The target is heat shock protein 15 from Pseudomonadota.

Target sequence: MAKSKDTDNNSNSLQKVRLDKWLWAARFYRTRSLAKQAIEGGKVHFAGSRVKTSKEISVGDELTIRQGSATAMTEKTVVVKDLSVQRGNATVAQALYEETEESIKRREYFAEQRKLANLARPDTKPNKKQRRDLQRFKYQAD

Starting binder sequence: MDELIKILKELLESEDFDYYLAFQTLDLLVRLLIAKNGKYADEIYKRLEEIYDTYDKEEARRMMKELLEWLEKIIEEMEQ

Predicted complex (target, then binder):
């Protein structure tokens, strides 16, 4: 496995990159065409809004990326840490962004709740806990 | 289910509408309902899929409200 470098790619070399190319470079999609399709299908949002495939992004921008089907949907909120127009290995790609801790917590929470609901064992005592947890996530998302 | 409905109503009426939180809460409610009453499962999942495929945030919010209203009626039928 190739060792990644802490990349300071010299942000002055790239100031903006097309969103579809960046998504491909960051390995969210296997091809640039799939990245474009995801943007056109409303699965990628900038500041909570749908964007066009021509959208350009910069370091510091926040993106939400929805993957999966309606019944197995995940959403990741990431902050762009670096720009690239080339697709490197997985380690290089992971250096291009950082998923927010709130995003990780929300994905893990719903994955666990979905697992419990699929077992048909709704826990009536945690209903009040669910309310507090969901309200906490709403406030922390900002 | 009552607490999830209450939470979902608050999310759907919130000034700062959070699509992801609302959608996932709605999905949980749907799963719990279908586990008790599968009669409408195909139609409910069809509507959920339509919401997921709706990229306009306000339209999706409206569709979530409509689905929740229908789910509440189904739940009332179950309790009679």
């Amino acid at each position: 496995m190739a060792k990644s470098k802490d990349t300071d790619n010299n942000s002055n070399s790239l100031q903006k990159v097309r969103l579809d190319k960046w998504l491909w470079a960051a390995r969210f999609y296997r091809t640039r065409s799939l990245a474009k399709q995801a943007i056109e299908g409303g699965k990628v949002h900038f500041a909570g809004s749908r964007v066009k495939t021509s959208k350009e992004i910069s370091v510091g921008d926040e993106l939400t990326i929805r993957q999966g089907s309606a019944t197995a949907m995940t959403e990741k909120t990431v902050v762009v840490k670096d720009l690239s127009v080339q697709r490197g290995n997985a380690t290089v790609a992971q250096a291009l962004y950082e998923e927010t801790e709130e995003s990780i917590k929300r994905r893990e929470y719903f994955a666990e709740q979905r697992k419990l609901a699929n077992l048909a064992r709704p826990d009536t005592k945690p209903n009040k806990k669910q309310r507090r947890d969901l309200q906490r996530f709403k406030y922390q998302a900002d | 289910m009552d607490e999830l409905i209450k939470i979902l109503k608050e999310l759907l009426e919130s000034e700062d509408f959070d699509y992801y939180l609302a959608f996932q809460t709605l999905d949980l409610l749907v799963r719990l309902l279908i586990a008790k009453n599968g009669k409408y499962a195909d139609e409910i999942y069809k509507r959920l899929e339509e919401i997921y495929d709706t990229y306009d945030k306000e339209e999706a919010r409206r569709m979530m409200k409509e689905l929740l209203e229908w789910l509440e009626k189904i739940i009332e039928e179950m309790e009679q």

Nothing here was measured in a lab: the structures and outcomes are all computed predictions.

## Mutant 1

Do Y19→Q and Y52→E impair binding to the target?

Result: Yes, predicted binding is badly impaired. The binder's Y19 (helix 2) rested against target R66, while its Y52 (helix 3) lay across target K43, G68, S69, A70 and M73 and hydrogen-bonded to the G68 backbone. The mutant cannot be placed reliably, perhaps because polar chains cannot replace those broad rings. The starting design remains the template, the best design so far.

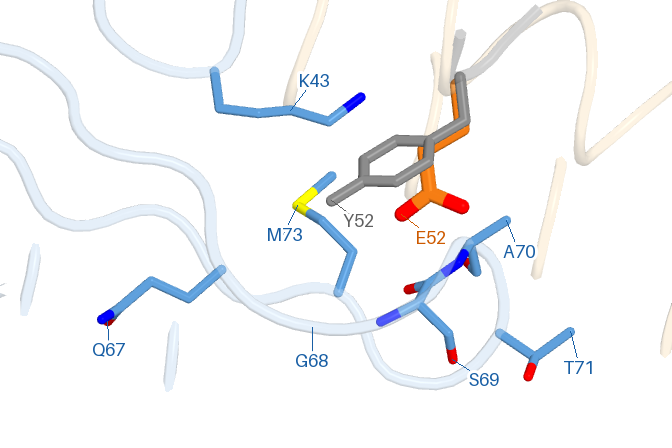
Y52→E overlaid on the earlier pose near target K43, G68 and M73, with the old side chain gray, the new one orange and target residues blue. Dashes in these pictures mark polar contacts in a single prediction; the description keeps to bonds found in a majority of the models.

## Mutant 2

What do I7→R and Q24→M do to affinity?

Result: They raise predicted affinity. In helix 1, I7 touched target R131 and L134, whereas arginine only grazes target Y109. In helix 2, Q24 met only target F110; methionine also reaches M73 and R114. A flexible, greasy chain plausibly suits that patch, though either edit could be responsible. This becomes the template.

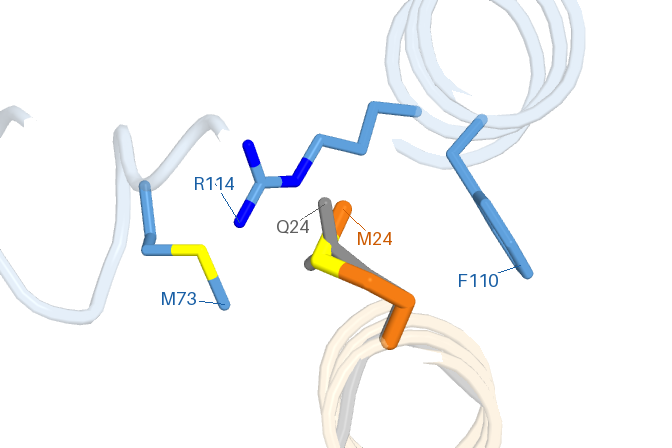
Q24→M beside target M73, F110 and R114.

## Mutant 3

How would Y19→E, A35→D, E49→A and D53→L change engagement with the target?

Result: Modelled engagement weakens sharply. No dependable pose emerges. Previously, Y19 met target R66, and A35 in helix 2 sat against target A120 and R121. In helix 3, E49 brushed target A70 and D53 formed a salt bridge with target K43. Losing that bridge or the ring may contribute. The template stays.

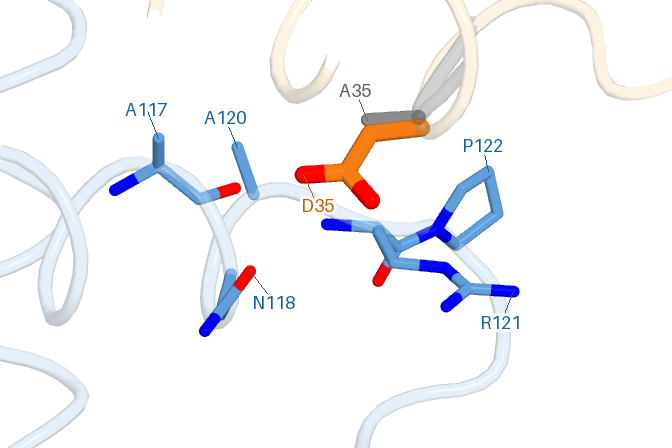
A35→D overlaid on the earlier pose near target A120 and R121.

## Mutant 4

What is the effect of M24→Q and A35→G on affinity?

Result: Predicted affinity decreases. Glutamine 24 keeps only target F110, giving up M73 and R114, and the binder's D27 loses its salt bridge to target R114. Glycine 35 merely skims target R121 and P122. Both edits thin the packing, and glycine may also loosen the helix. Neither is kept.

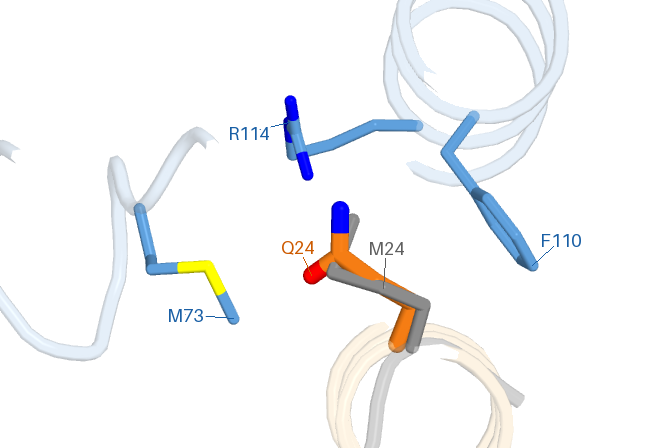
M24→Q beside target M73, F110 and R114.

## Mutant 5

Do Y20→F, L28→M, A35→E and E49→N impair binding?

Result: Yes, predicted binding suffers severely. Along helix 2, Y20 nestled among target M73, E75, R106 and F110, and L28 against target F110, Q113 and R114. A35 met target A120 and R121, while E49 contributed little contact. With no trustworthy new pose, the cause is unclear. The template stays.

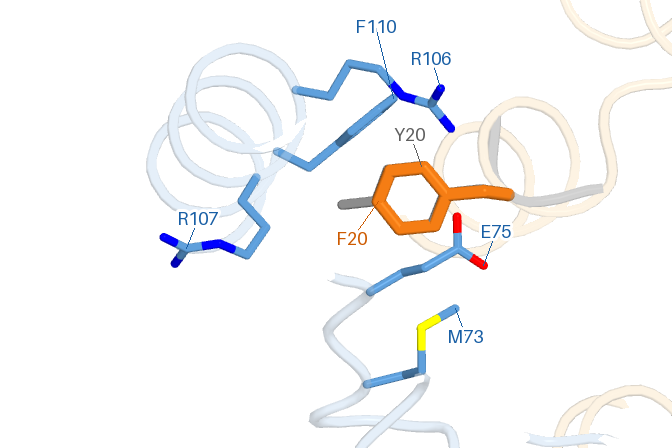
Y20→F overlaid on the earlier pose near target M73, E75, R106 and F110.

## Mutant 6

What do R7→H, Y19→D, R31→Y and Y55→Q do to affinity?

Result: They greatly reduce predicted affinity. H7 drifts off the target, while D19 turns packing on target R66 into a salt bridge. In helix 2, Y31 trades arginine's hydrogen bond to the target's T71 backbone for one to R121, and loop residue Q55 hydrogen-bonds to target R50. Meanwhile, M24 loses target R114 and A35 loses target A120. The new polar contacts apparently cannot offset the losses. The template stays.

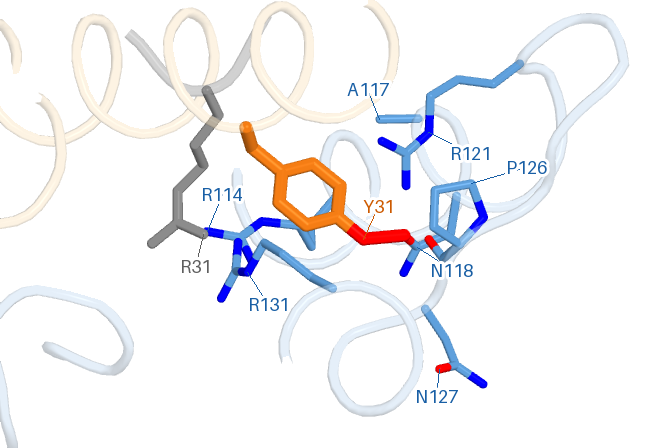
R31→Y beside target R114, N118 and R121.

## Mutant 7

How would L28→Q and R31→E change engagement?

Result: Modelled engagement is far weaker. L28 covered target F110, Q113 and R114, and R31 hydrogen-bonded to target T71 and N118. Glutamate might seem a better neighbor for target R114, but no convincing pose forms. Making the hydrophobic position 28 polar may be part of the cost. The template stays.

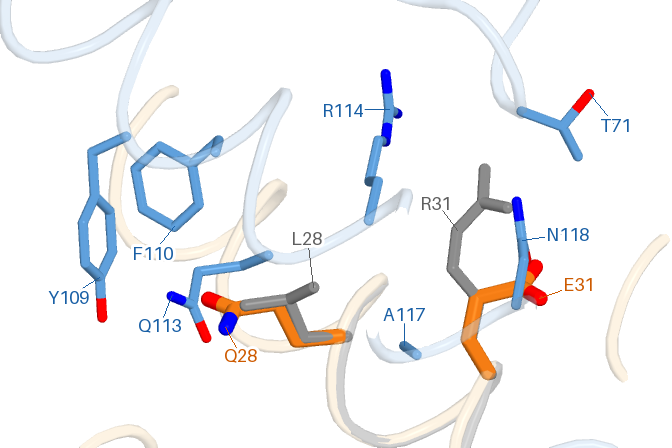
L28→Q and R31→E overlaid on the earlier pose near target F110, R114 and N118.

## Mutant 8

How does affinity respond to Y20→W, L21→F, D27→N and Y45→F?

Result: Predicted affinity falls steeply. In helix 2, Y20 and L21 shared target R106 and F110, and D27 paired with target R114. Y45 in helix 3 touched target T71. The new pose is too uncertain to read, though neutral asparagine cannot form D27's salt bridge. The template stays.

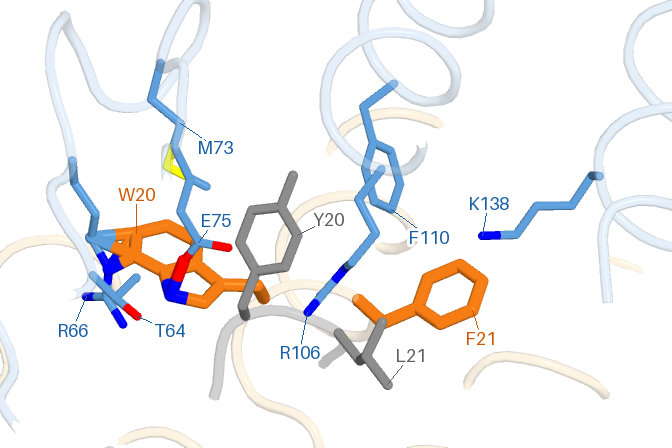
Y20→W and L21→F near target M73, R106 and F110.

## Mutant 9

Do R31→W and A35→W impair binding?

Result: Yes, predicted binding is heavily impaired. W31 keeps target R114 and N118 but loses T71 and A117. W35 retains target R121 without A120, and M24 slips off target R114. Two bulky rings may be more than this stretch can seat. The template stays.

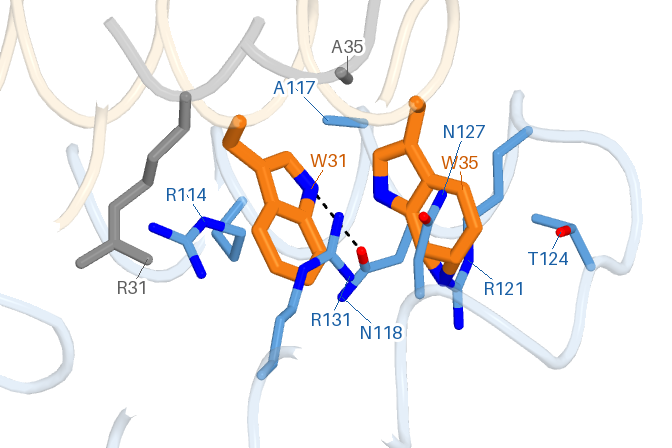
R31→W and A35→W beside target R114, N118 and R121.

## Mutant 10

What do L21→F and Y55→P do to affinity?

Result: They raise predicted affinity. F21 meets the same target R106 and F110 as leucine did. P55 keeps target G41 but drops tyrosine's contacts with G42 and R50. The contacts alone do not explain the gain; the ring may fit more snugly, or proline may stiffen the loop. This becomes the template.

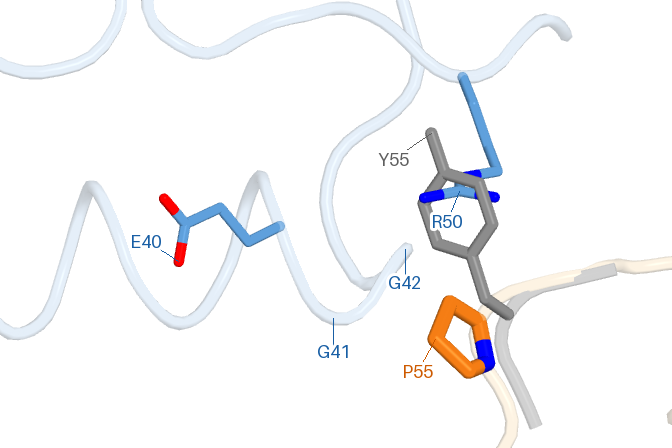
Y55→P near target G41, G42 and R50.

## Mutant 11

How would A22→G and R31→Q change engagement?

Result: Modelled engagement is essentially unchanged. Position 22 in helix 2 makes no lasting contact either way. Q31 retains only packing on target R114, and M24 loses that residue. Removing arginine's positive charge beside target R114 may offset the lost hydrogen bonds to T71 and N118. The template stays.

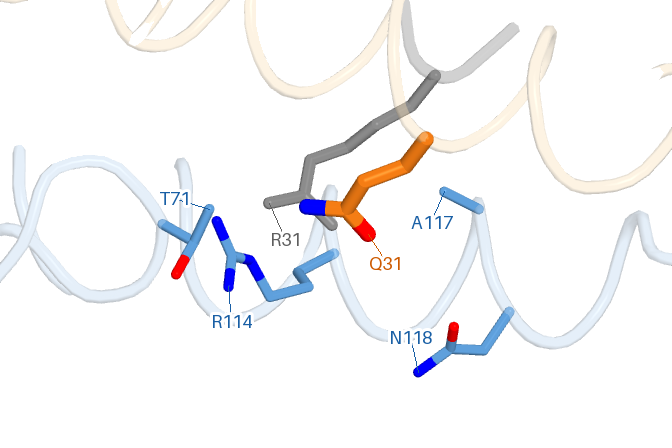
R31→Q near target T71, R114 and N118.

## Mutant 12

What is the effect of A22→G, L28→I, V30→I and E49→D on affinity?

Result: Predicted affinity increases. Position 28 keeps target Q113 and exchanges F110 for R114 and F137, a plausible benefit of a differently branched hydrophobic chain. Positions 22 and 30 in helix 2 stay off the target, and D49, like glutamate, just brushes target A70. No single edit can be credited. This becomes the template.

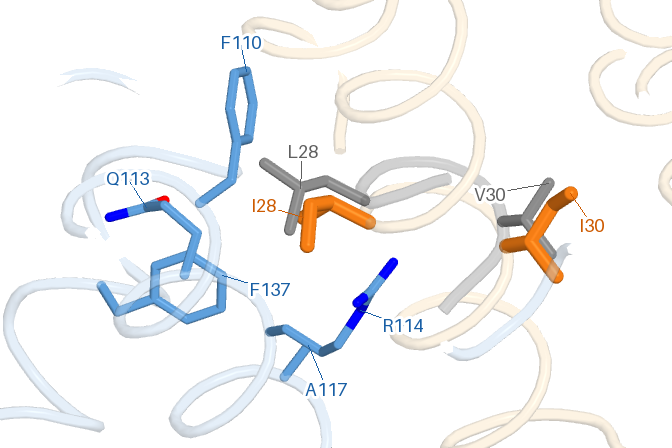
L28→I and V30→I near target Q113, R114 and F137.

## Mutant 13

Do F23→M and M24→Y impair binding?

Result: Yes, predicted binding drops sharply. In helix 2, F23 lay against target A70 and M73, which methionine hardly reaches. Y24 keeps target F110 and R114 but loses M73, and F21 loses target R106. Poorer coverage of target M73 is a likely cost. The template stays.

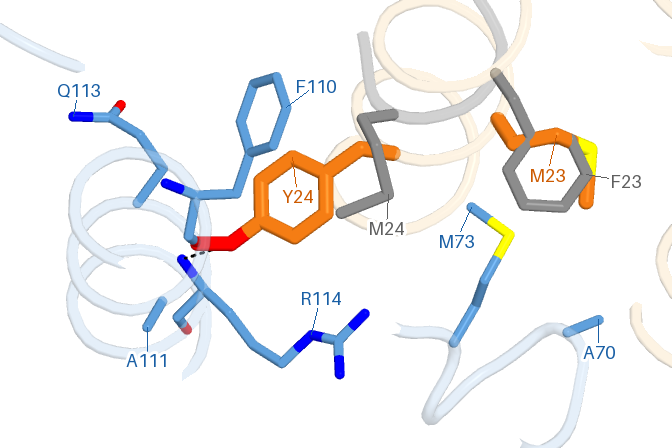
F23→M and M24→Y beside target A70, M73 and F110.

## Mutant 14

What do L4→N and Y20→W do to affinity?

Result: They greatly reduce predicted affinity. In helix 1, N4 abandons leucine's contact with target A141, and the binder's M1 loses its backbone hydrogen bond there. W20 keeps tyrosine's partners and adds target T74, but M24 loses target M73, suggesting the larger ring disturbs nearby packing. The template stays.

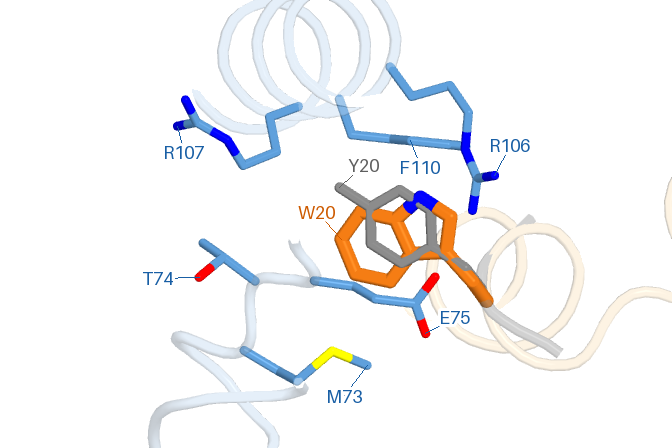
Y20→W among target M73, T74, E75, R106 and F110.

## Mutant 15

How would D2→G, L4→F, R31→E and A35→E change engagement?

Result: Modelled engagement weakens greatly. E31 and E35 form salt bridges with target R114 and R121, respectively, but the binder shifts. Its positions 1, 2 and 4 let go of target A141, M24 loses target R114, and I28 loses target F137. Charge pairing seems a poor substitute for the original fit. The template stays.

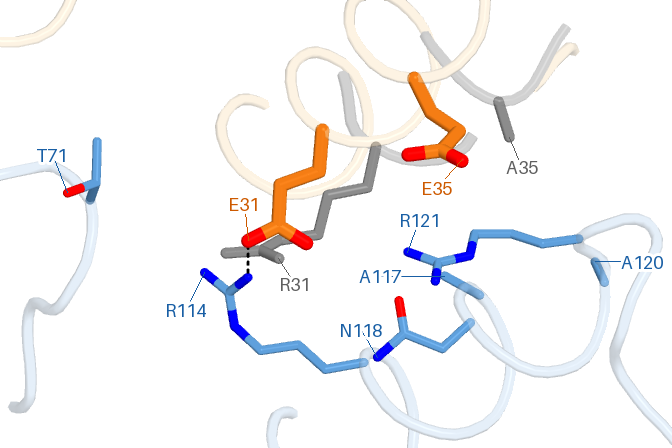
R31→E and A35→E beside target R114 and R121.

## Mutant 16

How does affinity respond to D27→Y, L32→N, L48→Y and Y52→F?

Result: Predicted affinity decreases. Y27 replaces the salt bridge to target R114 with packing and a hydrogen bond to target N118. In helix 2, N32 loses leucine's hold on target A117 and F137. In helix 3, Y48 still touches target A70, while F52 preserves the packing but lacks the hydroxyl to bond with target G68. Any of these losses could matter. The template stays.

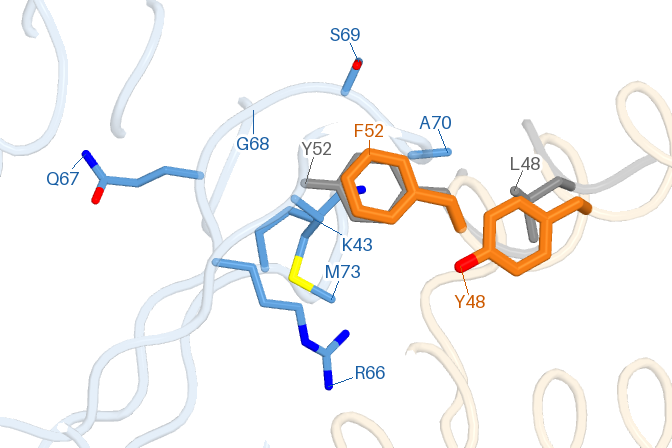
L48→Y and Y52→F near target K43, G68 and A70.

## Mutant 17

Do F23→V and D27→W impair binding?

Result: Yes, predicted binding is much poorer. The smaller V23 keeps target M73 but loses A70. W27 leans on target T71 and R114 without a salt bridge, while I28 loses target R114 and R31 loses its bond to target T71. Tryptophan may be displacing those neighbors. The template stays.

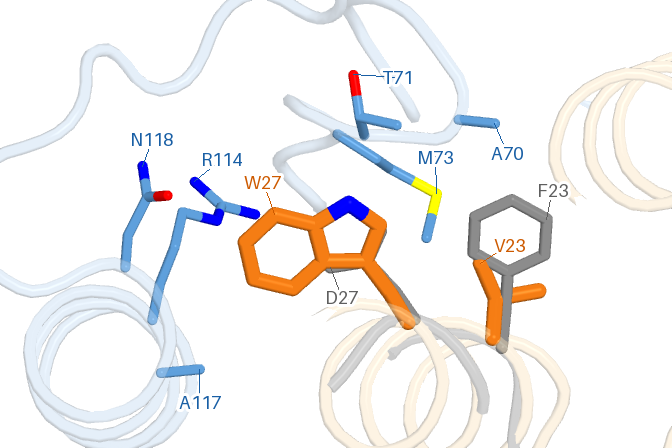
F23→V and D27→W near target A70, T71 and R114, with the old binder overlaid on the new pose.

## The final design

The best design is mutant 12, predicted to bind far better than the start, with a confidently modelled interface. It carries I7→R, L21→F, A22→G, Q24→M, L28→I, V30→I, E49→D and Y55→P.

Final sequence: MDELIKRLKELLESEDFDYYFGFMTLDILIRLLIAKNGKYADEIYKRLDEIYDTPDKEEARRMMKELLEWLEKIIEEMEQ

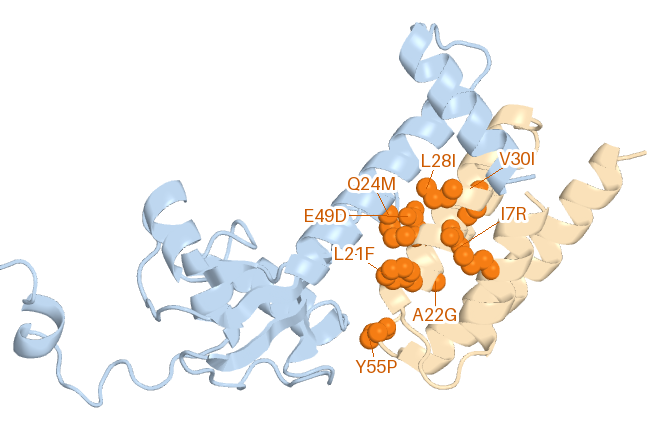
The final complex, with the target pale blue, the binder pale orange and side chains changed from the start as orange spheres.

## What this target wants

Every mutant combined edits, so individual preferences are inferences. The predictions favor a largely hydrophobic face on helix 2: aromatic Y20, F21 and F23 and flexible M24 around target M73 and F110, then I28 and L32 against target F137, and a small A35 beside target A120.

Around that face, they favor Y19 against target R66, Y52 for both packing and its hydrogen bond to target G68, and acidic D18 and D27 opposite target R106 and R114. L4 and the binder's N-terminal backbone hold target A141. R31 makes several contacts, although a mutant with glutamine there fares about as well.

The predictions discourage polar replacements at binder positions 4, 19, 28, 32 and 52, losing the ring at 23, and larger rings at 20, 24, 27, 31 or 35. Adding acids at 19, 31 or 35 to chase the target's arginines accompanies much weaker predicted binding, even when salt bridges form.